Designing a minibinder against a gammaproteobacterial transporter

A lysine on a loop stood out at the chosen site on this target, a transporter from Gammaproteobacteria or possibly one domain of it. The site also took in nonpolar strand residues and a short, mostly polar helix. All structures and effects on binding described here were computed, and none was measured.

Target sequence: MNVSTRNQFKGRATVLHIGQINADVSVDIGGDDQITALITSKSLENLGIQDGVDVYALVKASSVIVMAPDVPLRLSARNQLHGTVVKCQKGAVNSEVVIQLAGGERVTALITNESIDGLGLKEGSEAIAVFKSTSVILGVAV

Starting binder, a helical design of 91 residues: SEEEEKKVKEIKDLGGEIAEELYELIKKELNEGASVLEKIDFIMERTEKELKESVPEKYETLKELYEEIGFDEEDVINLMKNDVVSIYLSQ

Computed backbone of the complex, before any changes:
Amino acid sequence: MNVSTRNQFKGRATVLHIGQINADVSVDIGGDDQITALITSKSLENLGIQDGVDVYALVKASSVIVMAPDVPLRLSARNQLHGTVVKCQKGAVNSEVVIQLAGGERVTALITNESIDGLGLKEGSEAIAVFKSTSVILGVAV
Amino acid sequence: SEEEEKKVKEIKDLGGEIAEELYELIKKELNEGASVLEKIDFIMERTEKELKESVPEKYETLKELYEEIGFDEEDVINLMKNDVVSIYLSQ
Repeated sequence: MNVSTRNQFKGRATVLHIGQINADVSVDIGGDDQITALITSKSLENLGIQDGVDVYALVKASSVIVMAPDVPLRLSARNQLHGTVVKCQKGAVNSEVVIQLAGGERVTALITNESIDGLGLKEGSEAIAVFKSTSVILGVAV
Repeated sequence: SEEEEKKVKEIKDLGGEIAEELYELIKKELNEGASVLEKIDFIMERTEKELKESVPEKYETLKELYEEIGFDEEDVINLMKNDVVSIYLSQ
């Protein structure tokens, strides 16, 4: 397992909507930030998720897009977490960018070297971590 | 409508069938000494692989059904990953 490529957030779940096939779940991760996950009704049932249940939200770093706050785009991705870049480290092909949120949680993104250069990201930059609700894997503590 | 209810049932039945089948295949290769997080990571990676290699026709059908309601292939893969992980965690 590549530990540096996975984000793990612990939080309290709120079920926002239960559809026929899928369910929307919000995870309160502190600092007025929430992560929205879209999972199947089967997953919701198997995990026993209901309002107030403690969950883990897992997001691969490669699933996280980094945006500058001044980009004039609206995205369909439900997760857009604002923060400050605290690490930018170029690797051979990809760069690791770590964004610190107001509540103290950190989001790690693995983006291309071209993307980090094009965005002009450096430590201290404001940035938005963007990822789809289906990119969030929910688990429960045993 | 009856048509929508039928499609919903197809997605749920096929998705559940695939998830159970994949879990049965993957659990045979789980490292009992690995941490829960290591097992989850293995399940997530192997689920994507097995969707394409072990149940390609069922997977293609599921993708077509989900596409009709606005989900792309990445979405379907991720939904199935969570399904198989949820089966593991519910044991």

Each trial altered the template, meaning the best design up to that point, and was compared with it.

Under Gly16Asp, the first trial, predicted affinity for the target went up. Glycine in the binder's first helix had only grazed the target's Lys42, whereas aspartate packed against it. Opposite charges probably helped, although no salt bridge formed. Binder Lys12 lost its hydrogen bond to the backbone of target Gln20, but the variant became the template.

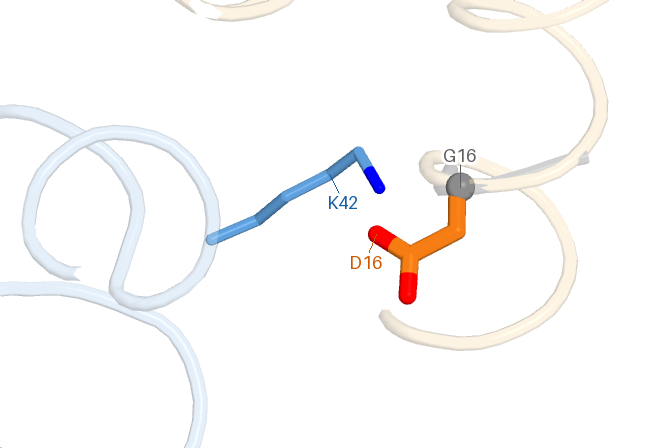
Gly16Asp beside target Lys42, with the old side chain in gray, the new one in orange and target residues in blue. Each close-up shows one of several predicted models, with close polar atoms joined by dashes; the text counts only contacts that most of the models share.

For the variant combining Val8Tyr, Phe42Met, Phe71Glu and Leu89Thr, the computed strength of binding shrank. In the first helix, tyrosine lay against target Gln20 and Ile21 as valine had, while binder position 42 stayed clear of the target. Glu71, in a loop, largely gave up phenylalanine's packing on target Leu38. Thr89, in the fourth helix, left target Gly139 and only brushed Leu47. Thinner nonpolar contact may have mattered, but no single change could be blamed, and none was kept.

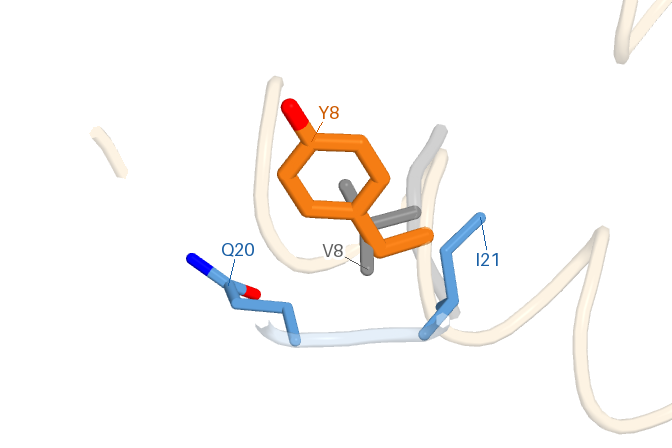
Val8Tyr with target Gln20 and Ile21.

Under Leu79Asp, the modelled affinity of the binder moved sharply downward. Leucine in the fourth helix had rested on target Ile39 and Thr40, and with aspartate no reliable complex was predicted. Burying a carboxylate there would probably strip it of water without offering a compensating charge. Leucine stayed.

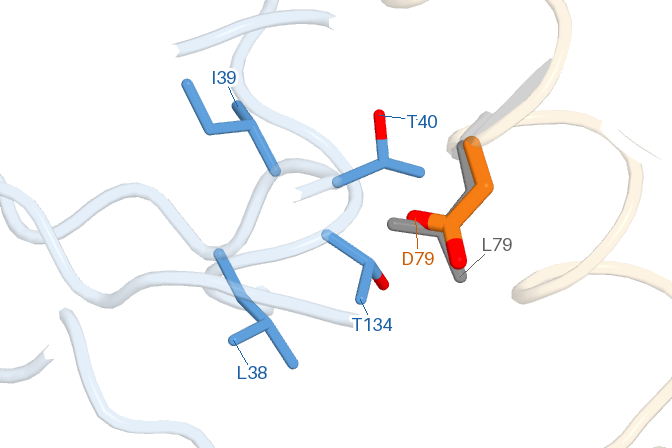
Leu79Asp laid onto the earlier design's pose, with target Leu38, Ile39, Thr40 and Thr134.

With Asn78Ser, also in the fourth helix, expected affinity went down. Both side chains hydrogen-bonded to the backbone of target Thr134, but only asparagine also packed against that residue. Serine was apparently too short to do both, and it was not adopted.

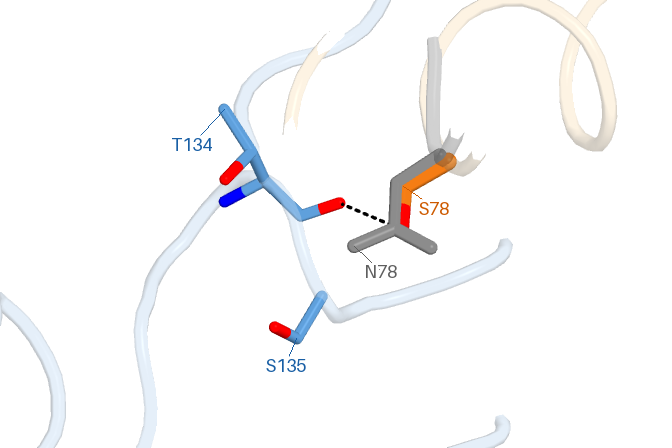
Asn78Ser with target Thr134 and Ser135.

For the Ile69Val variant, the predicted strength of binding persisted at about the same level. Isoleucine in the third helix had just reached target Ile21, and valine, one carbon smaller, made no lasting contact. That marginal touch seemed to be worth little. The template was unchanged.

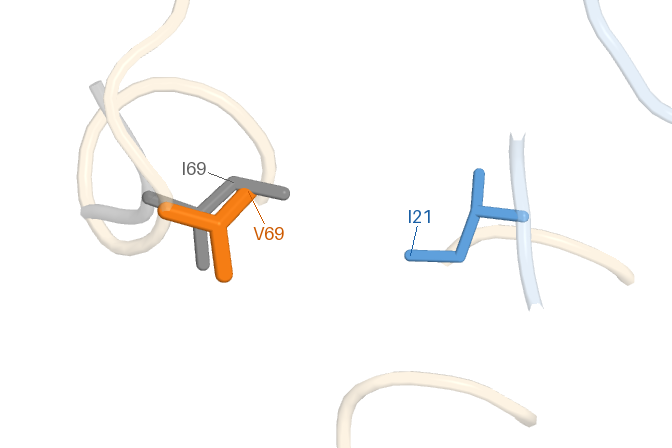
Ile69Val near target Ile21.

Under Ile40Tyr, computed affinity hardly moved. Isoleucine in the second helix had skimmed target Leu58. Tyrosine instead lay against target Gly139 and hydrogen-bonded to the backbone of Val140. The added contacts brought no clear net benefit, so isoleucine remained.

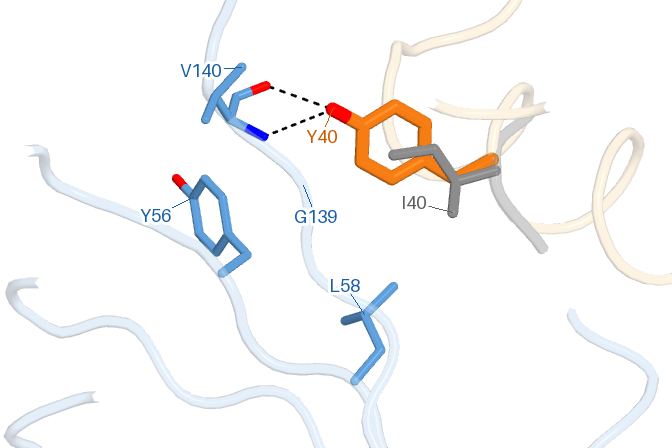
Ile40Tyr with target Tyr56, Leu58, Gly139 and Val140.

Under Phe42Gln, predicted affinity went up greatly. Neither side chain at this second-helix position had a steady contact with the target, so the interface did not explain the gain. A polar residue may have suited the binder's own surface better than an aromatic ring, but that was conjecture. The change entered the template.

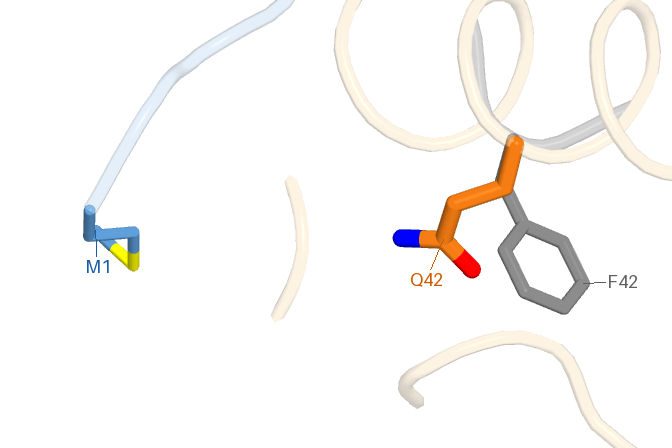
Phe42Gln with target Met1.

For the Leu37Met variant, the modelled strength of binding grew. Leucine in the second helix had sat at the fringe of target Arg6 and Gln8, while methionine settled against target Leu58. Its flexible, unbranched chain probably reached a better nonpolar partner. Met37 was carried forward.

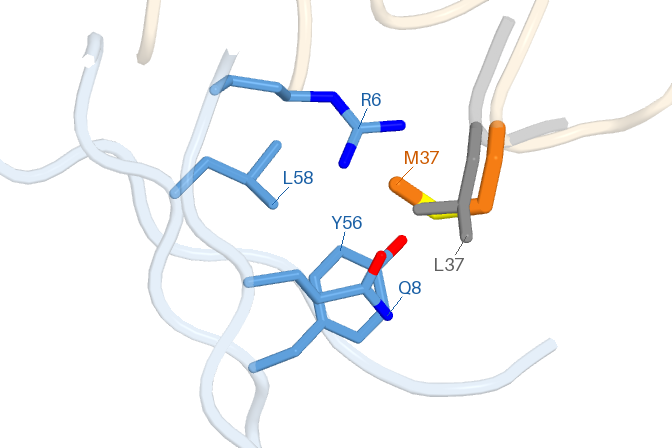
Leu37Met with target Arg6, Gln8, Tyr56 and Leu58.

Under Met44Arg, the binder's expected affinity moved far downward. Methionine in the second helix had packed on target Ile137. Arginine kept that contact but also pressed against target Lys60, which probably brought repelling charges together. The backbones of binder Asn82 and Asp83 lost their hydrogen bonds to target Ser43, although Asn82 gained packing on target Ile39 and a bond to the backbone of Val136. Methionine was retained.

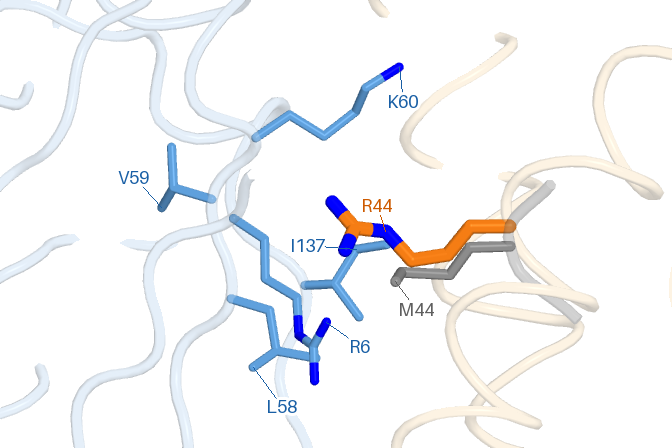
Met44Arg with target Arg6, Leu58, Val59, Lys60 and Ile137.

With Asn82Gln, in the fourth helix, computed affinity went down. Glutamine kept asparagine's packing on target Ile137 and its hydrogen bond to the backbone of Leu138, and spread onto Ile39, Ser43 and Leu138. Binder Ser86 gained a hydrogen bond to target Ser43, but the backbones of binder residues 82 and 83 lost theirs. The extra length may have nudged the helix out of place in this setting. The template stood.

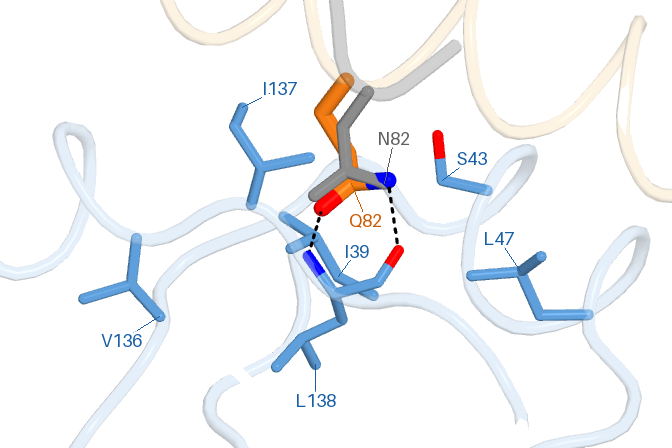
Asn82Gln with target Ile39, Ser43, Leu47, Val136, Ile137 and Leu138.

For the variant joining Val8Ala, Glu73Ala, Lys81Ile and Asn82Gln, the predicted strength of binding grew. Ala8 still met target Gln20 and Ile21, and binder position 73 remained out of contact. In the fourth helix, Lys81 had sat near the like charge of target Lys60, whereas isoleucine packed on target Ile137. Gln82 made the same broad contacts as in the previous trial, this time keeping its backbone bond to target Ser43.

Around them, binder Met44 shifted from target Ile137 to Lys60 and binder Ser86 bonded to target Ser43, while binder Asn78 and the backbone of Asp83 lost their bonds to target Thr134 and Ser43, respectively. Trading repulsion for nonpolar packing at position 81 was a plausible benefit, but it was never tested alone. All four changes were kept, including one that had hurt by itself.

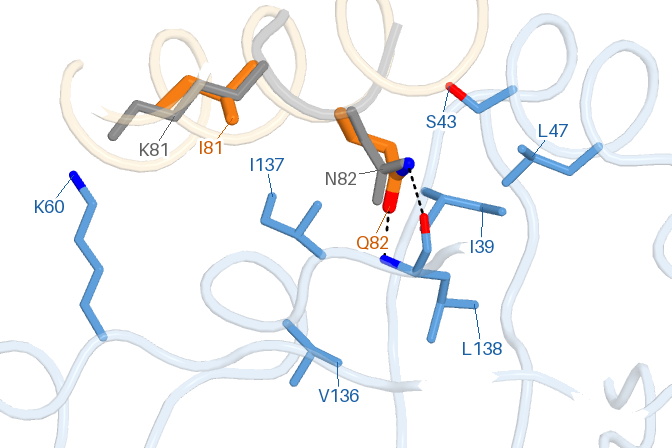
Asn82Gln and Lys81Ile with target Ile39, Ser43, Leu47, Lys60, Val136, Ile137 and Leu138.

Under Lys9Phe, Ile11Phe, Tyr66Leu and Val85Ile together, modelled affinity moved steeply downward, and the binder had no dependable placement. Lys9 had made no regular contact, but Ile11 in the first helix and Tyr66 in the third had both lain against target Ile21, and Val85 in the fourth against target Ile137. Reshaping both partners of Ile21 at once may have spoiled the fit, though the cause was not isolated. The set was dropped.

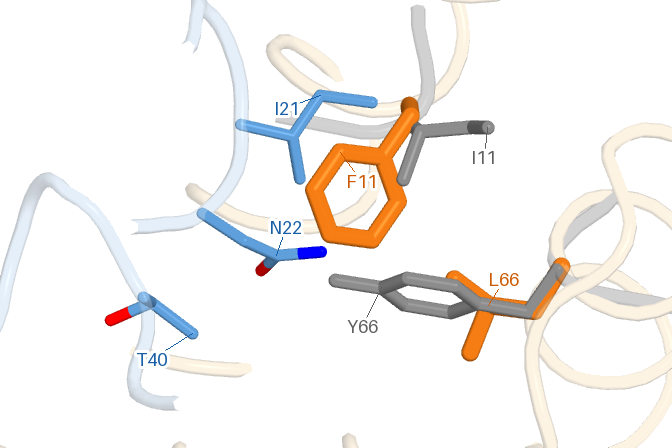
Tyr66Leu and Ile11Phe laid onto the earlier design's pose, with target Ile21, Asn22 and Thr40.

Under Phe71Leu, expected affinity held roughly steady. The ring in this binder loop had packed on target Leu38, while leucine only grazed Leu38 and Asn22. Close packing here therefore seemed dispensable, which cautioned against blaming its loss for the earlier result with Phe71Glu. Phenylalanine stayed.

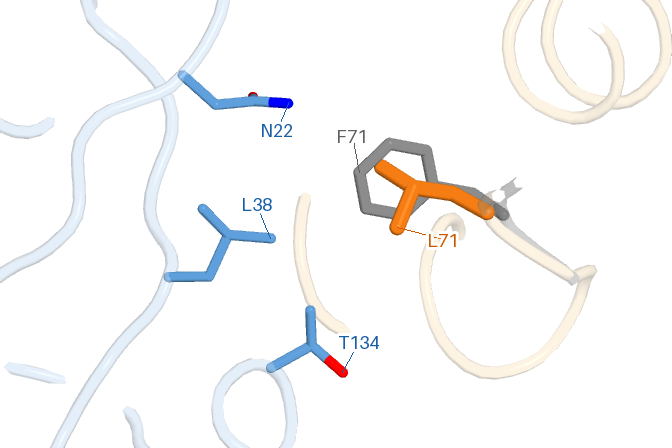
Phe71Leu with target Asn22, Leu38 and Thr134.

For the variant carrying Lys12His, Ala19Phe, Glu45Asp and Glu74Asp, the computed strength of binding shrank drastically, with no trustworthy complex. Binder Lys12 had lightly touched target Gln20 and Ser41, Ala19 and Glu45 had no stable contacts, and Glu74 in the fourth helix had formed a salt bridge with target Lys132. A shorter acid might have missed that lysine, or the bulky Phe19 might have disturbed the binder's first helix. The trial could not separate these possibilities, and nothing was kept.

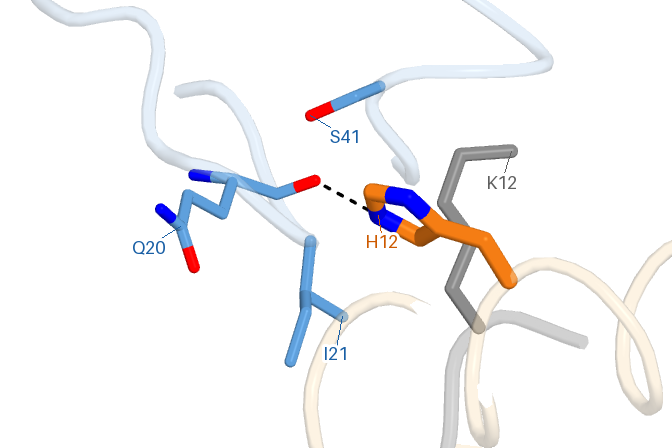
Lys12His with target Gln20, Ile21 and Ser41.

Under Asp75Glu, predicted affinity moved far downward, and again no convincing pose emerged. Aspartate in the fourth helix had formed a salt bridge with target Lys132 while hydrogen-bonding to and packing on target Thr134. Since glutamate preserved the charge, its extra methylene probably upset the geometry needed to serve both partners. Aspartate was retained.

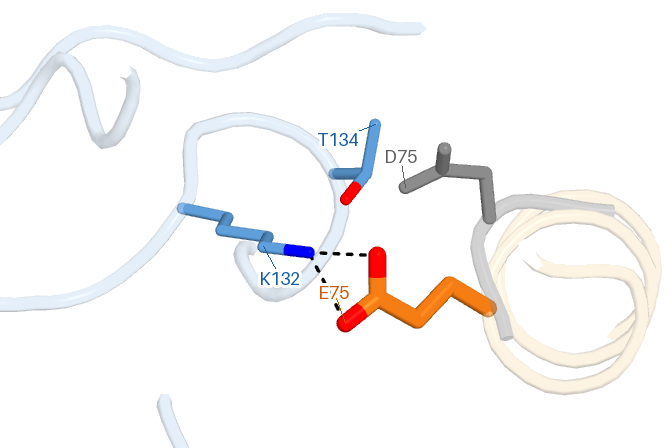
Asp75Glu laid onto the earlier design's pose, with target Lys132 and Thr134.

With Lys12Tyr, modelled affinity stayed about level. Lysine in the first helix had skirted target Gln20 and Ser41, whereas tyrosine packed on target Lys42. However, binder Asp16 lost its packing on that lysine, Glu20 lost its salt bridge to it, and Ser86 stopped packing on target Asn46. The gain and losses appeared to cancel, and the change was not taken up.

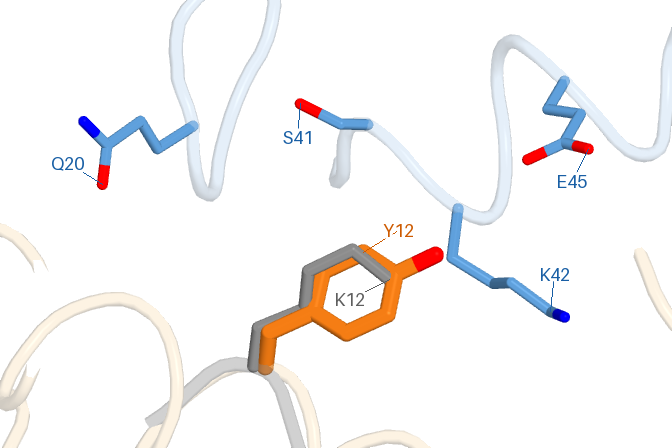
Lys12Tyr with target Gln20, Ser41, Lys42 and Glu45.

The best design was the template from the eleventh trial, carrying Val8Ala, Gly16Asp, Leu37Met, Phe42Gln, Glu73Ala, Lys81Ile and Asn82Gln. It was predicted to bind far better than the starting design, with a confidently modelled interface.

Final sequence: SEEEEKKAKEIKDLGDEIAEELYELIKKELNEGASVMEKIDQIMERTEKELKESVPEKYETLKELYEEIGFDAEDVINLMIQDVVSIYLSQ

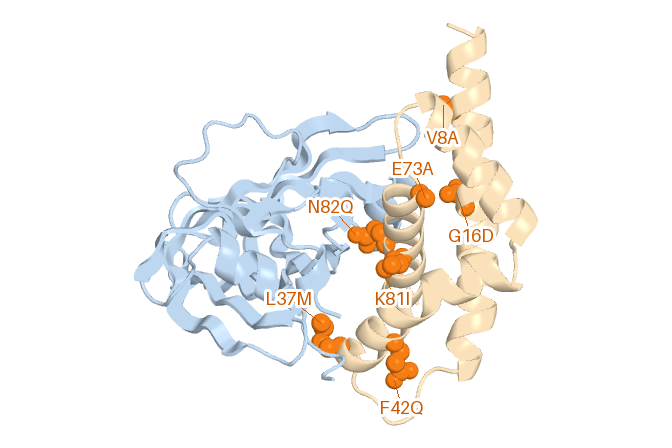
The whole final complex, with the target in pale blue, the binder in pale orange and side chains that differ from the start as orange spheres.

The predictions favored an interface carried mainly by the binder's fourth helix. Its clearest requirements were nonpolar Leu79 against target Ile39 and Thr40, and the short acid Asp75 between target Lys132 and Thr134, with binder Asp72 and Glu74 also pairing with that lysine. Asparagine suited binder position 78 better than serine. Binder Asp83 and Ser86 supplied hydrogen bonds to target Thr40, Ser43 and Asn46, and Ile81 and Val85 covered target Ile137. Gln82 was favored only with its accompanying changes.

Beyond that helix, the models preferred binder Asp16 alongside Glu20 at target Lys42, methionines at binder positions 37 and 44 near target Leu58, and glutamine at binder position 42, for reasons the contacts left open. Binder Ile11 and Tyr66 held target Ile21, while positions 12, 40, 69 and 71 each tolerated a substitution without clear gain. The predictions argued against an acid at binder position 79, a longer acid at 75 and a positive charge facing target Lys60, and extra contacts alone did not reliably improve predicted binding.